Interviewer: The target is a putative salivary lipocalin from Triatoma, possibly one domain of it.
Target sequence: MKTIIAVTLLGILMHAYAKECELKQPASNFNSDQYFSIPRVYVTHSKTGQQEVVCRKYETTKNEDGTSVTVTSPDGGTSSGPTVTCTNTPKTDKNGQFSIECVLPQGGTYQVSSSVLATDNQNYAVLQRCDTSGQEDILVLQTNKDGVNEAVTKYIEGQGWNINDWMSRGKANC
The binder is a minibinder of 70 residues, and it is the first running best.
Starting binder sequence: SLSREEILRRLRRIKADLEAMIAAGRPAPNFLAIEKEFIDLKAQADPDDPELQAIEAEIQEAFIHLYKQQ

Structure prediction before any mutation:
């Protein structure tokens, strides 16, 4: 009885505090040279975010040292969100995972970790983000801001997710 | 140029506005104007003043909180 009670309490505490964001395995076909050569993608869907997460564009420049710089900014007629400059540093021995430091216009900084869960290295990506507080979001990035690539839909459904439940550019009326 | 006390007064107002946005769960429409005002005030503030440093740090944490929700 005491052992069962102790195990039960630990399990309850682990559920209450252990909603951690662990990076999922990246796409096995991830190619950093091709992926970071995509000059611009749009955030078309967000699994957990509000309207402010979509209606944004990402513009990336590769550095010579293997890092890349992504500038995120508003995209859409009603969008008034911020511009953020982020540096993507590849994680050692994990092709498709990154440590990301973002600098705000006022000089504040924050860090996230990311995993590119699915991509064709050309037109789309499904990107997992984990912040330092353990919060997760999953983004759909596409070169075409209208609709959703069929490969994205297939990947999302294969994970047991329903992309129709996600925030989207259409729902936000970008 | 603004006095130290006027800079502090305006920074306190910015902090209160950002706290209201955090409580609302999203930035208000004037978010970028508030950010621009903060940048301008920060450029005027004595960088070695501990009271200005403290409120600037609080405001930066509020911006980070709001930005991470984007």
């Amino acid at each position: 009885m005491k052992t069962i009670i102790a195990v039960t309490l630990l399990g309850i505490l682990m559920h209450a505090y252990a909603k951690e964001c662990e990076l999922k395995q990246p796409a096995s076909n991830f190619n950093s040279d091709q992926y970071f050569s995509i000059p611009r993608v749009y955030v078309t869907h967000s699994k957990t975010g509000q309207q402010e997460v979509v209606c944004r564009k990402y513009e990336t420049t590769k550095n010579e040292d293997g890092t890349s710089v992504t500038v995120t900014s508003p995209d859409g007629g009603t969008s008034s969100g911020p511009t953020v400059t982020c540096t993507n540093t590849p994680k050692t021995d994990k092709n498709g995972q990154f440590s990301i430091e973002c600098v705000l216009p006022q000089g504040g900084t924050y860090q996230v970790s990311s995993s590119v869960l699915a991509t064709d290295n050309q037109n789309y990506a499904v990107l997992q983000r984990c912040d330092t507080s353990g919060q997760e979001d999953i983004l759909v990035l596409q070169t075409n801001k209208d609709g959703v690539n069929e490969a994205v839909t297939k990947y999302i459904e294969g994970q047991g997710w329903n992309i129709n439940d996600w925030m989207s550019r259409g729902k936000a009326n970008c | 140029s603004l006095s130290r006390e006027e800079i502090l007064r305006r920074l306190r107002r910015i902090k209160a506005d950002l706290e209201a946005m955090i409580a609302a769960g999203r930035p208000a429409p004037n978010f970028l104007a508030i950010e621009k005002e903060f940048i301008d005030l920060k450029a005027q503030a004595d960088p070695d003043d501990p009271e200005l440093q403290a409120i600037e740090a609080e405001i930066q944490e509020a911006f980070i909180h709001l930005y991470k929700q984007q």
Every structure and every binding effect we discuss is computed, not measured, however plausible it looks. Could you advise me whether F63M, in the binder's helix 3, weakens or strengthens its grip on the target?

Designer: It weakens the predicted grip, by a large margin, so the running best stays as it is. The binder's Phe63 packs on the target's Gln106. With Met63 the model finds no placement it can trust, so the new contacts can't be described. Methionine is still greasy and fairly large, and the contacts alone don't explain so big a drop.

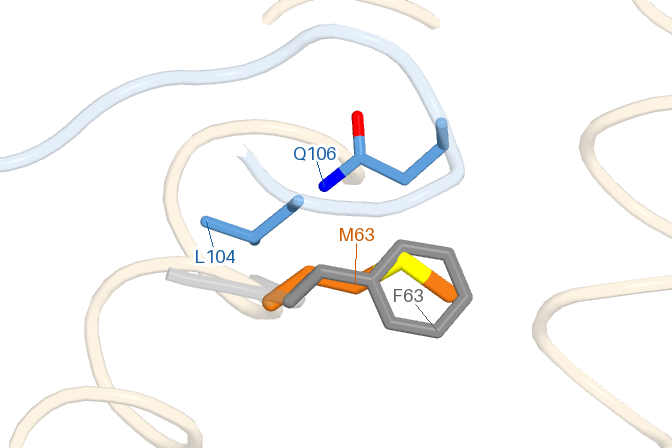
Close-up of F63M near the target's Leu104 and Gln106 (blue), with the old side chain in gray and the new one in orange. Throughout, dashed lines are the polar contacts of just the one model drawn; the text follows the consensus of the predictions, so the two can differ.

Interviewer: If the binder carried L32S + E35K + F63N, two mutations in helix 2 and one in helix 3, would its binding get stronger?

Designer: No, it is predicted to weaken instead, and severely. The running best is kept. Leu32 packs on the target's Ser80 and Pro82, Glu35 packs on Pro105 and Gln106 and hydrogen-bonds to Gln106, and Phe63 also packs on Gln106. None of the replacements gets a dependable pose. A likely reason is that two greasy side chains become small polar ones while Glu35's charge is reversed, but the three changes can't be separated.

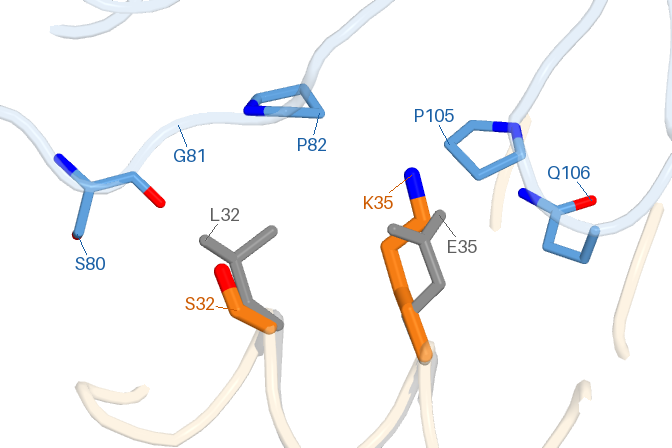
Close-up of L32S and E35K, with the variant laid onto the earlier design's pose, near the target's Ser80, Gly81, Pro82, Pro105 and Gln106.

Interviewer: Does the L32I + K42Y + K68L variant enhance binding? The first two positions are in helix 2, the third in helix 3.

Designer: No, the prediction is that it reduces binding, again by a lot, and it is not carried forward. Leu32 sits on Ser80 and Pro82, the side chain of Lys42 hydrogen-bonds to the backbone of Gln106, and Lys68 packs on Tyr110 and Asp131. The modelled complex is too uncertain to show what the new residues do. L32I is a gentle swap, so losing two lysines, one of them beside the acidic Asp131, may matter more, though nothing here isolates it.

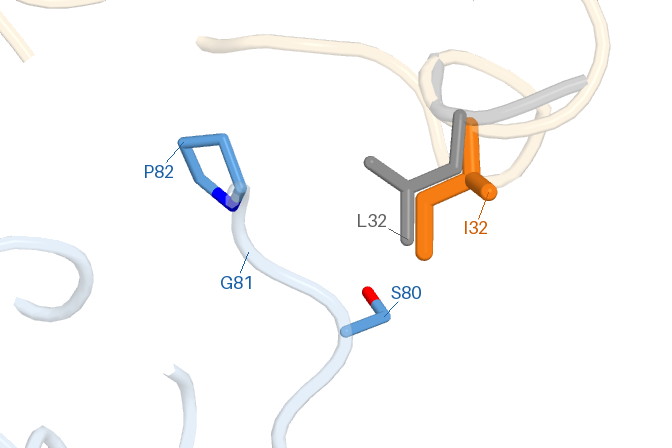
Close-up of L32I, with the variant laid onto the earlier design's pose, near the target's Ser80, Gly81 and Pro82.

Interviewer: Does P27Y, in the loop before helix 2, raise, lower or preserve binding?

Designer: It raises predicted binding, and P27Y joins the running best. Pro27 packs only on the target's Glu52, whereas Tyr27 packs on Glu52, Gly81 and Pro82. Elsewhere, Gln60 gains a hydrogen bond to Gln106, Tyr67 packs on Tyr110, and Gln70 hydrogen-bonds to Arg56. The mutation stands alone, so the gain belongs to it, probably because a large aromatic ring covers more of this surface than a compact proline can.

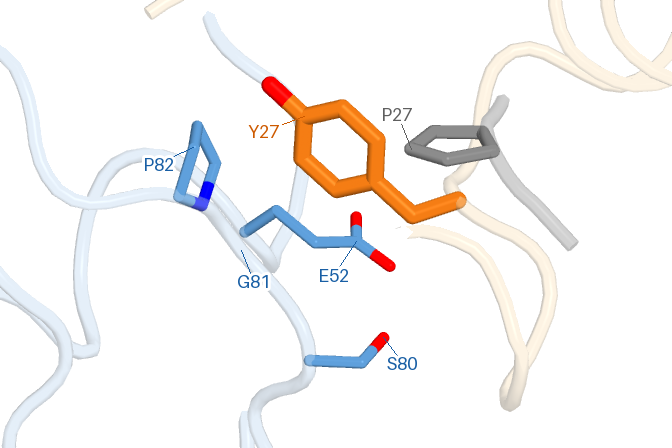
Close-up of P27Y near the target's Glu52, Ser80, Gly81 and Pro82.

Interviewer: And L32N + E35P, both in helix 2: do they weaken or strengthen the grip?

Designer: They weaken it, according to the prediction, and the running best holds. Asn32 gives up Leu32's packing on Pro82, though its side chain hydrogen-bonds to the backbones of Ser80 and Gly81. Pro35 still packs on Pro105 and Gln106 but loses Glu35's hydrogen bond to Gln106. Nearby, Ile39 leaves Pro105 and Lys42 drops its hydrogen bond to Gln106's backbone. Gln60 and Lys68 pick up new hydrogen bonds, evidently not enough to compensate. Proline tends to disturb helices, which may explain the losses around it.

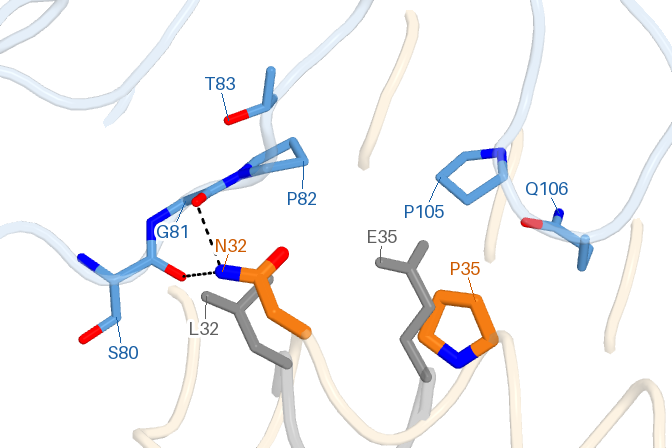
Close-up of L32N and E35P near the target's Ser80, Gly81, Pro82, Thr83, Pro105 and Gln106.

Interviewer: If the binder carried A24Q + Q60Y + Q70W, in helix 1, helix 3 and the C-terminal loop, would binding get stronger?

Designer: No, it would weaken greatly by this prediction, so the mutations are dropped. Ala24 has no steady contact with the target. Gln60 hydrogen-bonds to Gln106 and to Gly108's backbone, and packs on Gly108. Gln70 packs on Arg56 and Pro82, with hydrogen bonds to Arg56 and, through its own backbone, to Arg129. The variant's pose is unreliable. One plausible cause is that two polar glutamines with hydrogen bonds give way to bulky aromatics, but the blame can't be divided.

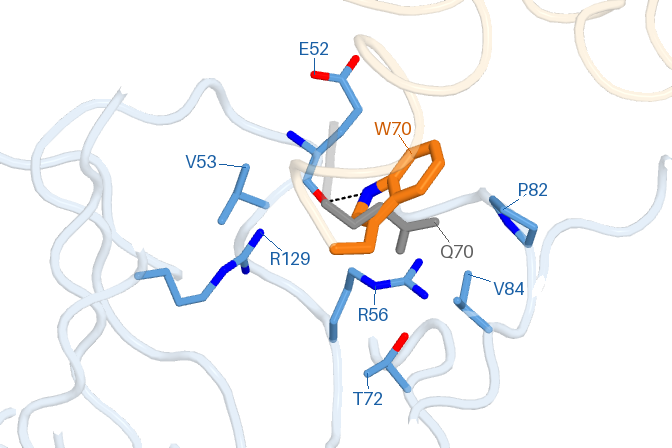
Close-up of Q70W near the target's Glu52, Val53, Arg56, Thr72, Pro82, Val84 and Arg129.

Interviewer: Does the S1N + Y27I + K68A variant enhance binding? Those are the first residue, the loop position we met earlier, and helix 3.

Designer: No, it is expected to reduce binding sharply, and Tyr27 stays in the running best. This time the pose can be read. Tyr27 packs on Glu52, Gly81 and Pro82, while Ile27 only grazes Glu52. Residue 1 touches nothing steadily either way, and Ala68 still packs on Tyr110 as Lys68 does. Phe31 also comes off Pro82, and Gln70 loses Arg56. The smaller, ringless side chain at 27 is the likeliest culprit, although the three mutations came together.

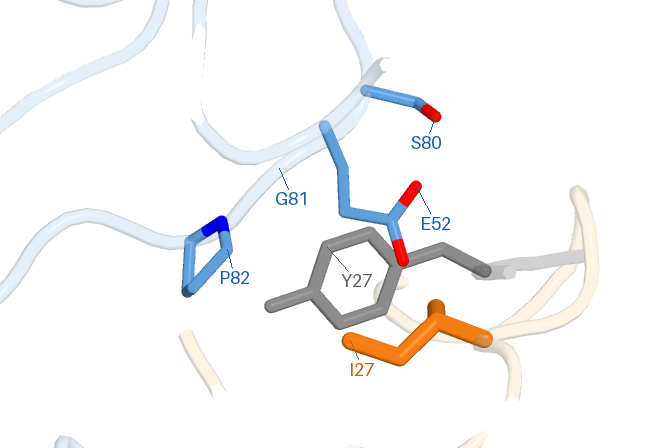
Close-up of Y27I near the target's Glu52, Ser80, Gly81 and Pro82.

Interviewer: Does Q60S + I64Y + Q70R raise, lower or preserve binding? Two are in helix 3 and one is in the C-terminal loop.

Designer: It lowers predicted binding, by a wide margin, and nothing is carried forward. Gln60 bonds to Gln106 and Gly108, Ile64 lightly touches Leu104, Gly108, Thr109 and Tyr110, and Gln70 works against Arg56, Pro82 and Arg129. No credible arrangement emerges for the new side chains. Q70R would put a positive charge near two target arginines, and that repulsion may contribute, but the other two changes could be just as costly.

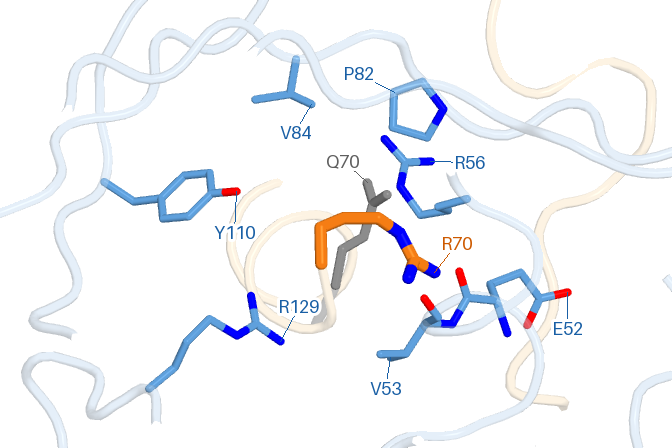
Close-up of Q70R near the target's Glu52, Val53, Arg56, Pro82, Val84, Tyr110 and Arg129.

Interviewer: What about P29Y + E35I + Y67V, in the loop, helix 2 and helix 3? Weaker or stronger grip?

Designer: Weaker, and the predicted loss is large. The running best is unchanged. Pro29 makes only light contact with Ser80, while Glu35 packs on Pro105 and Gln106 and hydrogen-bonds to Gln106. Tyr67 reaches the most, packing on Pro82, Val84, Leu104, Pro105 and Tyr110. The model can't place the variant with any assurance. Valine is much too small to fill tyrosine's space, a probable factor, though E35I also removes a charge and a hydrogen bond.

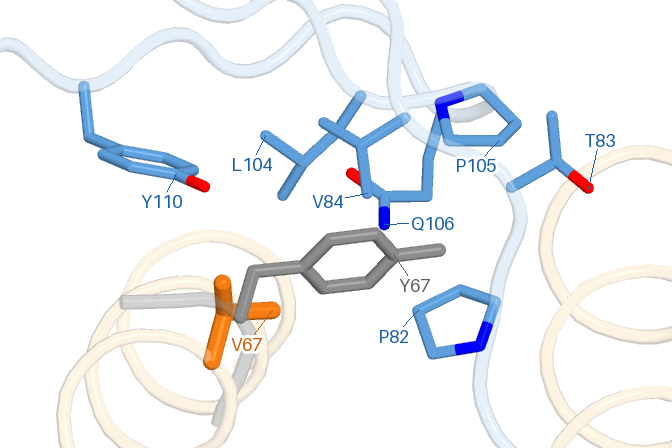
Close-up of Y67V, with the variant laid onto the earlier design's pose, near the target's Pro82, Thr83, Val84, Leu104, Pro105, Gln106 and Tyr110.

Interviewer: If the binder carried A24L, near the end of helix 1, would its binding get stronger?

Designer: No, binding is predicted to stay about the same, and the running best keeps Ala24. Ala24 has no steady contact, and Leu24 adds only a faint touch on the target's Gln50. Meanwhile Leu32 stops packing on Pro82. The position appears to lie at the margin of the interface, where extra greasy bulk finds little to press against.

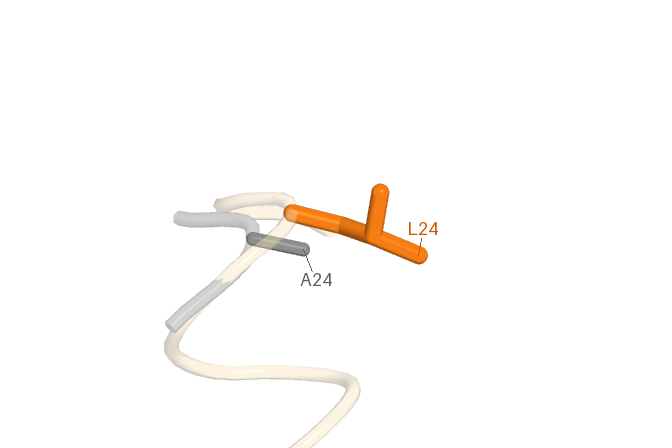
Close-up of A24L, where no target residue is close enough to be drawn.

Interviewer: Does the Y27K + F31D + Y67E variant enhance binding? It changes three aromatic residues: one in the loop, one in helix 2 and one in helix 3.

Designer: No, predicted binding is greatly reduced, and all three aromatics remain. Tyr27 packs on Glu52, Gly81 and Pro82, Phe31 packs on Pro82, and Tyr67 spans Pro82, Val84, Leu104, Pro105 and Tyr110. The replacements have no pose worth interpreting. Charged side chains are poor partners for greasy surfaces such as Pro82 and Leu104, which probably outweighs any attraction between Lys27 and Glu52. Which mutation hurts most is unknown.

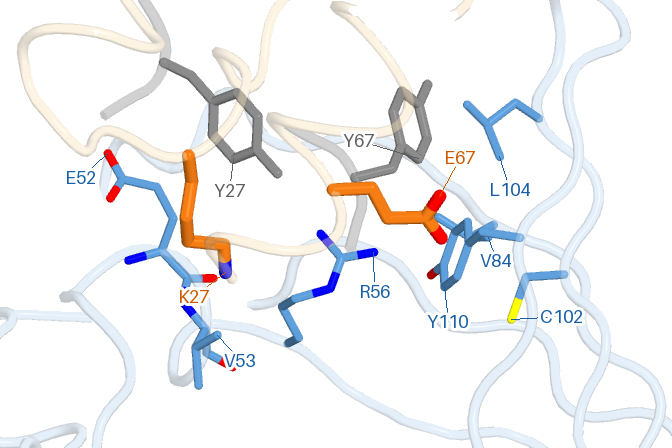
Close-up of Y27K and Y67E, with the variant laid onto the earlier design's pose, near the target's Glu52, Val53, Arg56, Val84, Cys102, Leu104 and Tyr110.

Interviewer: Does Y27F + E37D + F63M raise, lower or preserve binding? Position 37 is in helix 2, and F63M returns with company.

Designer: It raises it, on the model's account, and all three enter the running best. Phe27 keeps Tyr27's packing on Glu52, Gly81 and Pro82, so the ring seems to matter more there than the hydroxyl. Residue 37 has no steady contact before or after. Met63 packs on Gln106 just as Phe63 does. In addition, Ile64 packs on Gly108, and Gln70's side chain hydrogen-bonds to Pro82's backbone. F63M fares badly alone in the starting design, so its effect depends on its surroundings, and the gain can't be pinned on any one mutation.

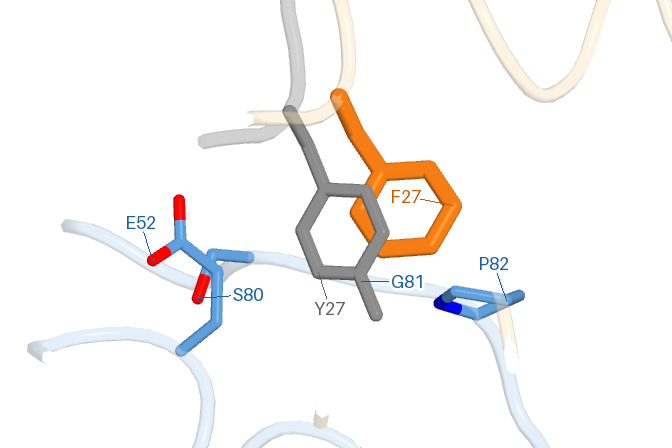
Close-up of Y27F near the target's Glu52, Ser80, Gly81 and Pro82.

Interviewer: Does F31Y + L32V + Q70M, two in helix 2 and one in the C-terminal loop, weaken or strengthen the grip?

Designer: It strengthens the predicted grip, and this variant becomes the running best. Tyr31 packs on Gly81 as well as Pro82, whereas Val32 merely brushes Gly81 where Leu32 packs on Pro82. Met70 gives up Gln70's hydrogen bonds to Arg56, Pro82 and Arg129, but packs on Glu52, Val53 and Arg56 and forms a backbone-to-backbone hydrogen bond with Gln50. Phe27 and Ala28 gain backbone hydrogen bonds to Glu52 and Ser80, while Glu35 loses its contacts with Gln106. Methionine's greasy, flexible chain may suit Val53, but the three mutations share the credit.

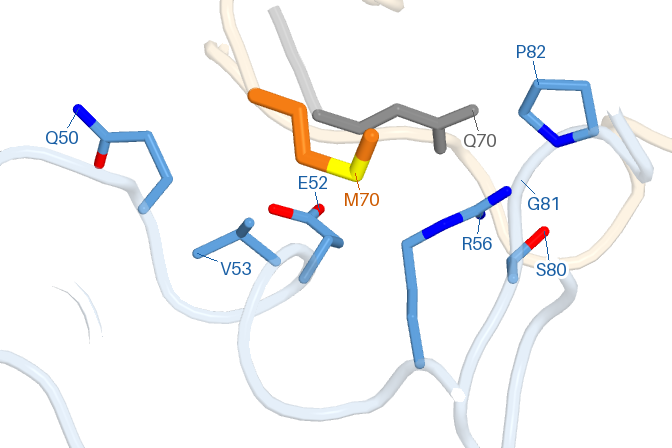
Close-up of Q70M near the target's Gln50, Glu52, Val53, Arg56, Ser80, Gly81 and Pro82.

Interviewer: If the binder carried P29H, in the loop, would its binding get stronger?

Designer: No, it is predicted to stay about the same, and Pro29 is retained. Both proline and histidine touch the target's Ser80 only lightly. With so little contact to gain or lose, a change of side chain here probably has little leverage.

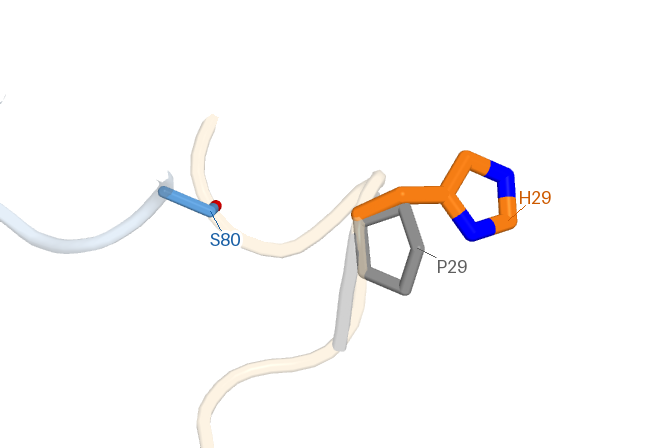
Close-up of P29H near the target's Ser80.

Interviewer: Does the G25M + I64V variant enhance binding? One is in the loop after helix 1, the other in helix 3.

Designer: Yes, it is predicted to enhance binding, and both mutations are carried forward. Gly25 lightly touches Glu52, and Met25 lightly touches Gln50 as well. Val64 packs on Gly108 exactly as Ile64 does. Met25's longer side chain may help a little, but these small differences don't really explain the improvement, nor do they show which mutation brings it.

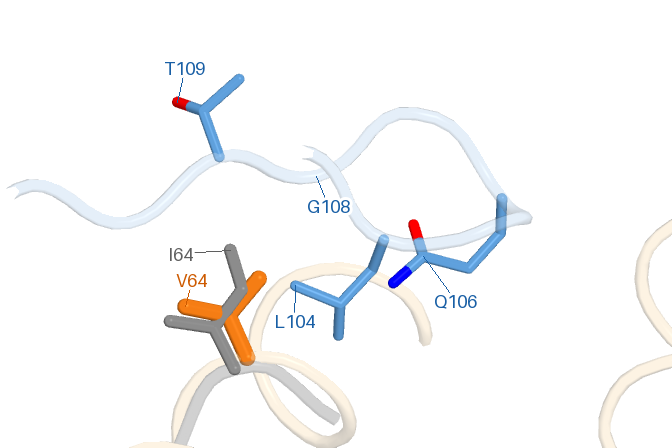
Close-up of I64V near the target's Leu104, Gln106, Gly108 and Thr109.

Interviewer: Does V64E, at that same helix 3 position, raise, lower or preserve binding?

Designer: It lowers predicted binding, and Val64 stays. Glu64 still packs on Gly108, and its side chain even gains a hydrogen bond to Thr109's backbone. As the only mutation, it carries the loss itself. Placing a charge against the target probably costs more, in lost contact with water, than one hydrogen bond returns.

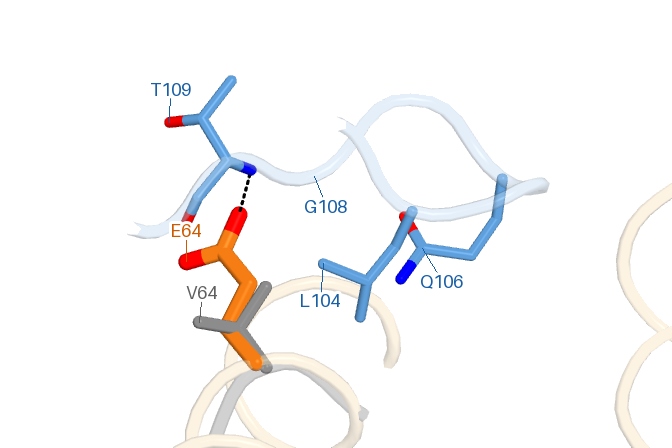
Close-up of V64E near the target's Leu104, Gln106, Gly108 and Thr109.

Interviewer: And Y31F + I55L + M63Y, one in helix 2 and two in helix 3: weaker or stronger?

Designer: Much weaker, by prediction, so the running best stands. Phe31 keeps Pro82 but loses Gly81. Residue 55 has no steady contact either way, and Tyr63 packs on Gln106 as Met63 does. Glu35 regains its contacts with Gln106, yet Phe27 leaves Ser80, Val64 leaves Gly108, and Met70 loses its backbone bond with Gln50. Losing Tyr31's polar hydroxyl may play a part, but the contacts don't settle which mutation is responsible.

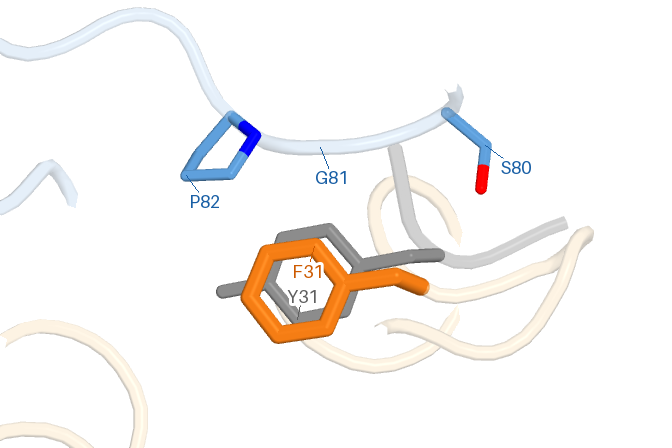
Close-up of Y31F near the target's Ser80, Gly81 and Pro82.

Interviewer: So which design ends up best?

Designer: The one carrying G25M + P27F + F31Y + L32V + E37D + F63M + I64V + Q70M relative to the start. It is predicted to bind far better than the starting design, with a confidently modelled interface.
Final binder sequence: SLSREEILRRLRRIKADLEAMIAAMRFAPNYVAIEKDFIDLKAQADPDDPELQAIEAEIQEAMVHLYKQM

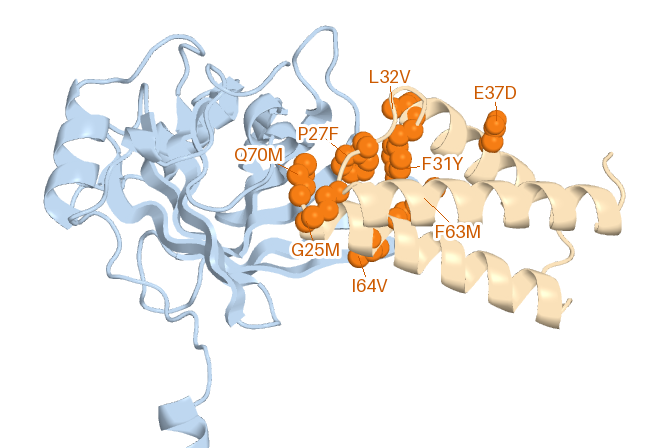
The whole final complex, with the target in pale blue, the binder in pale orange, and the side chains that differ from the start as orange spheres.

Interviewer: What, then, does this target want from a binder?

Designer: The predictions favor an aromatic side chain at 27, lying over the target's Glu52, Gly81 and Pro82. Tyrosine beats proline there on its own, and phenylalanine arrives in a winning group, while isoleucine and lysine appear only in losing ones. Position 31 also favors an aromatic on Pro82, with tyrosine adding Gly81. Tyr67 looks like another anchor, against Pro82, Val84, Leu104 and Tyr110: valine and glutamate there both come in groups that fail.

Along helix 3, position 64 favors a modest greasy residue, valine or isoleucine, beside Gly108. Glutamate is the clearest thing to avoid, since it was tested alone. Position 63 accepts phenylalanine or methionine against Gln106, but methionine's success depends on context. Gln60 is best left alone on present evidence, as both replacements sit in losing groups.

At 70, methionine against Glu52, Val53 and Arg56 belongs to a winning group, while tryptophan and arginine belong to losing ones. Glu35 is also worth keeping beside Pro105, since lysine, proline and isoleucine all come with losses, though never alone. Valine at 32 is acceptable in its winning group. Positions 24 and 29 offer little leverage: leucine and histidine, respectively, leave predicted binding about where it was.

The broad advice is to cover the Pro82 region with aromatics, keep the helix 3 contacts greasy and modest in size near Gly108, and avoid putting charge there.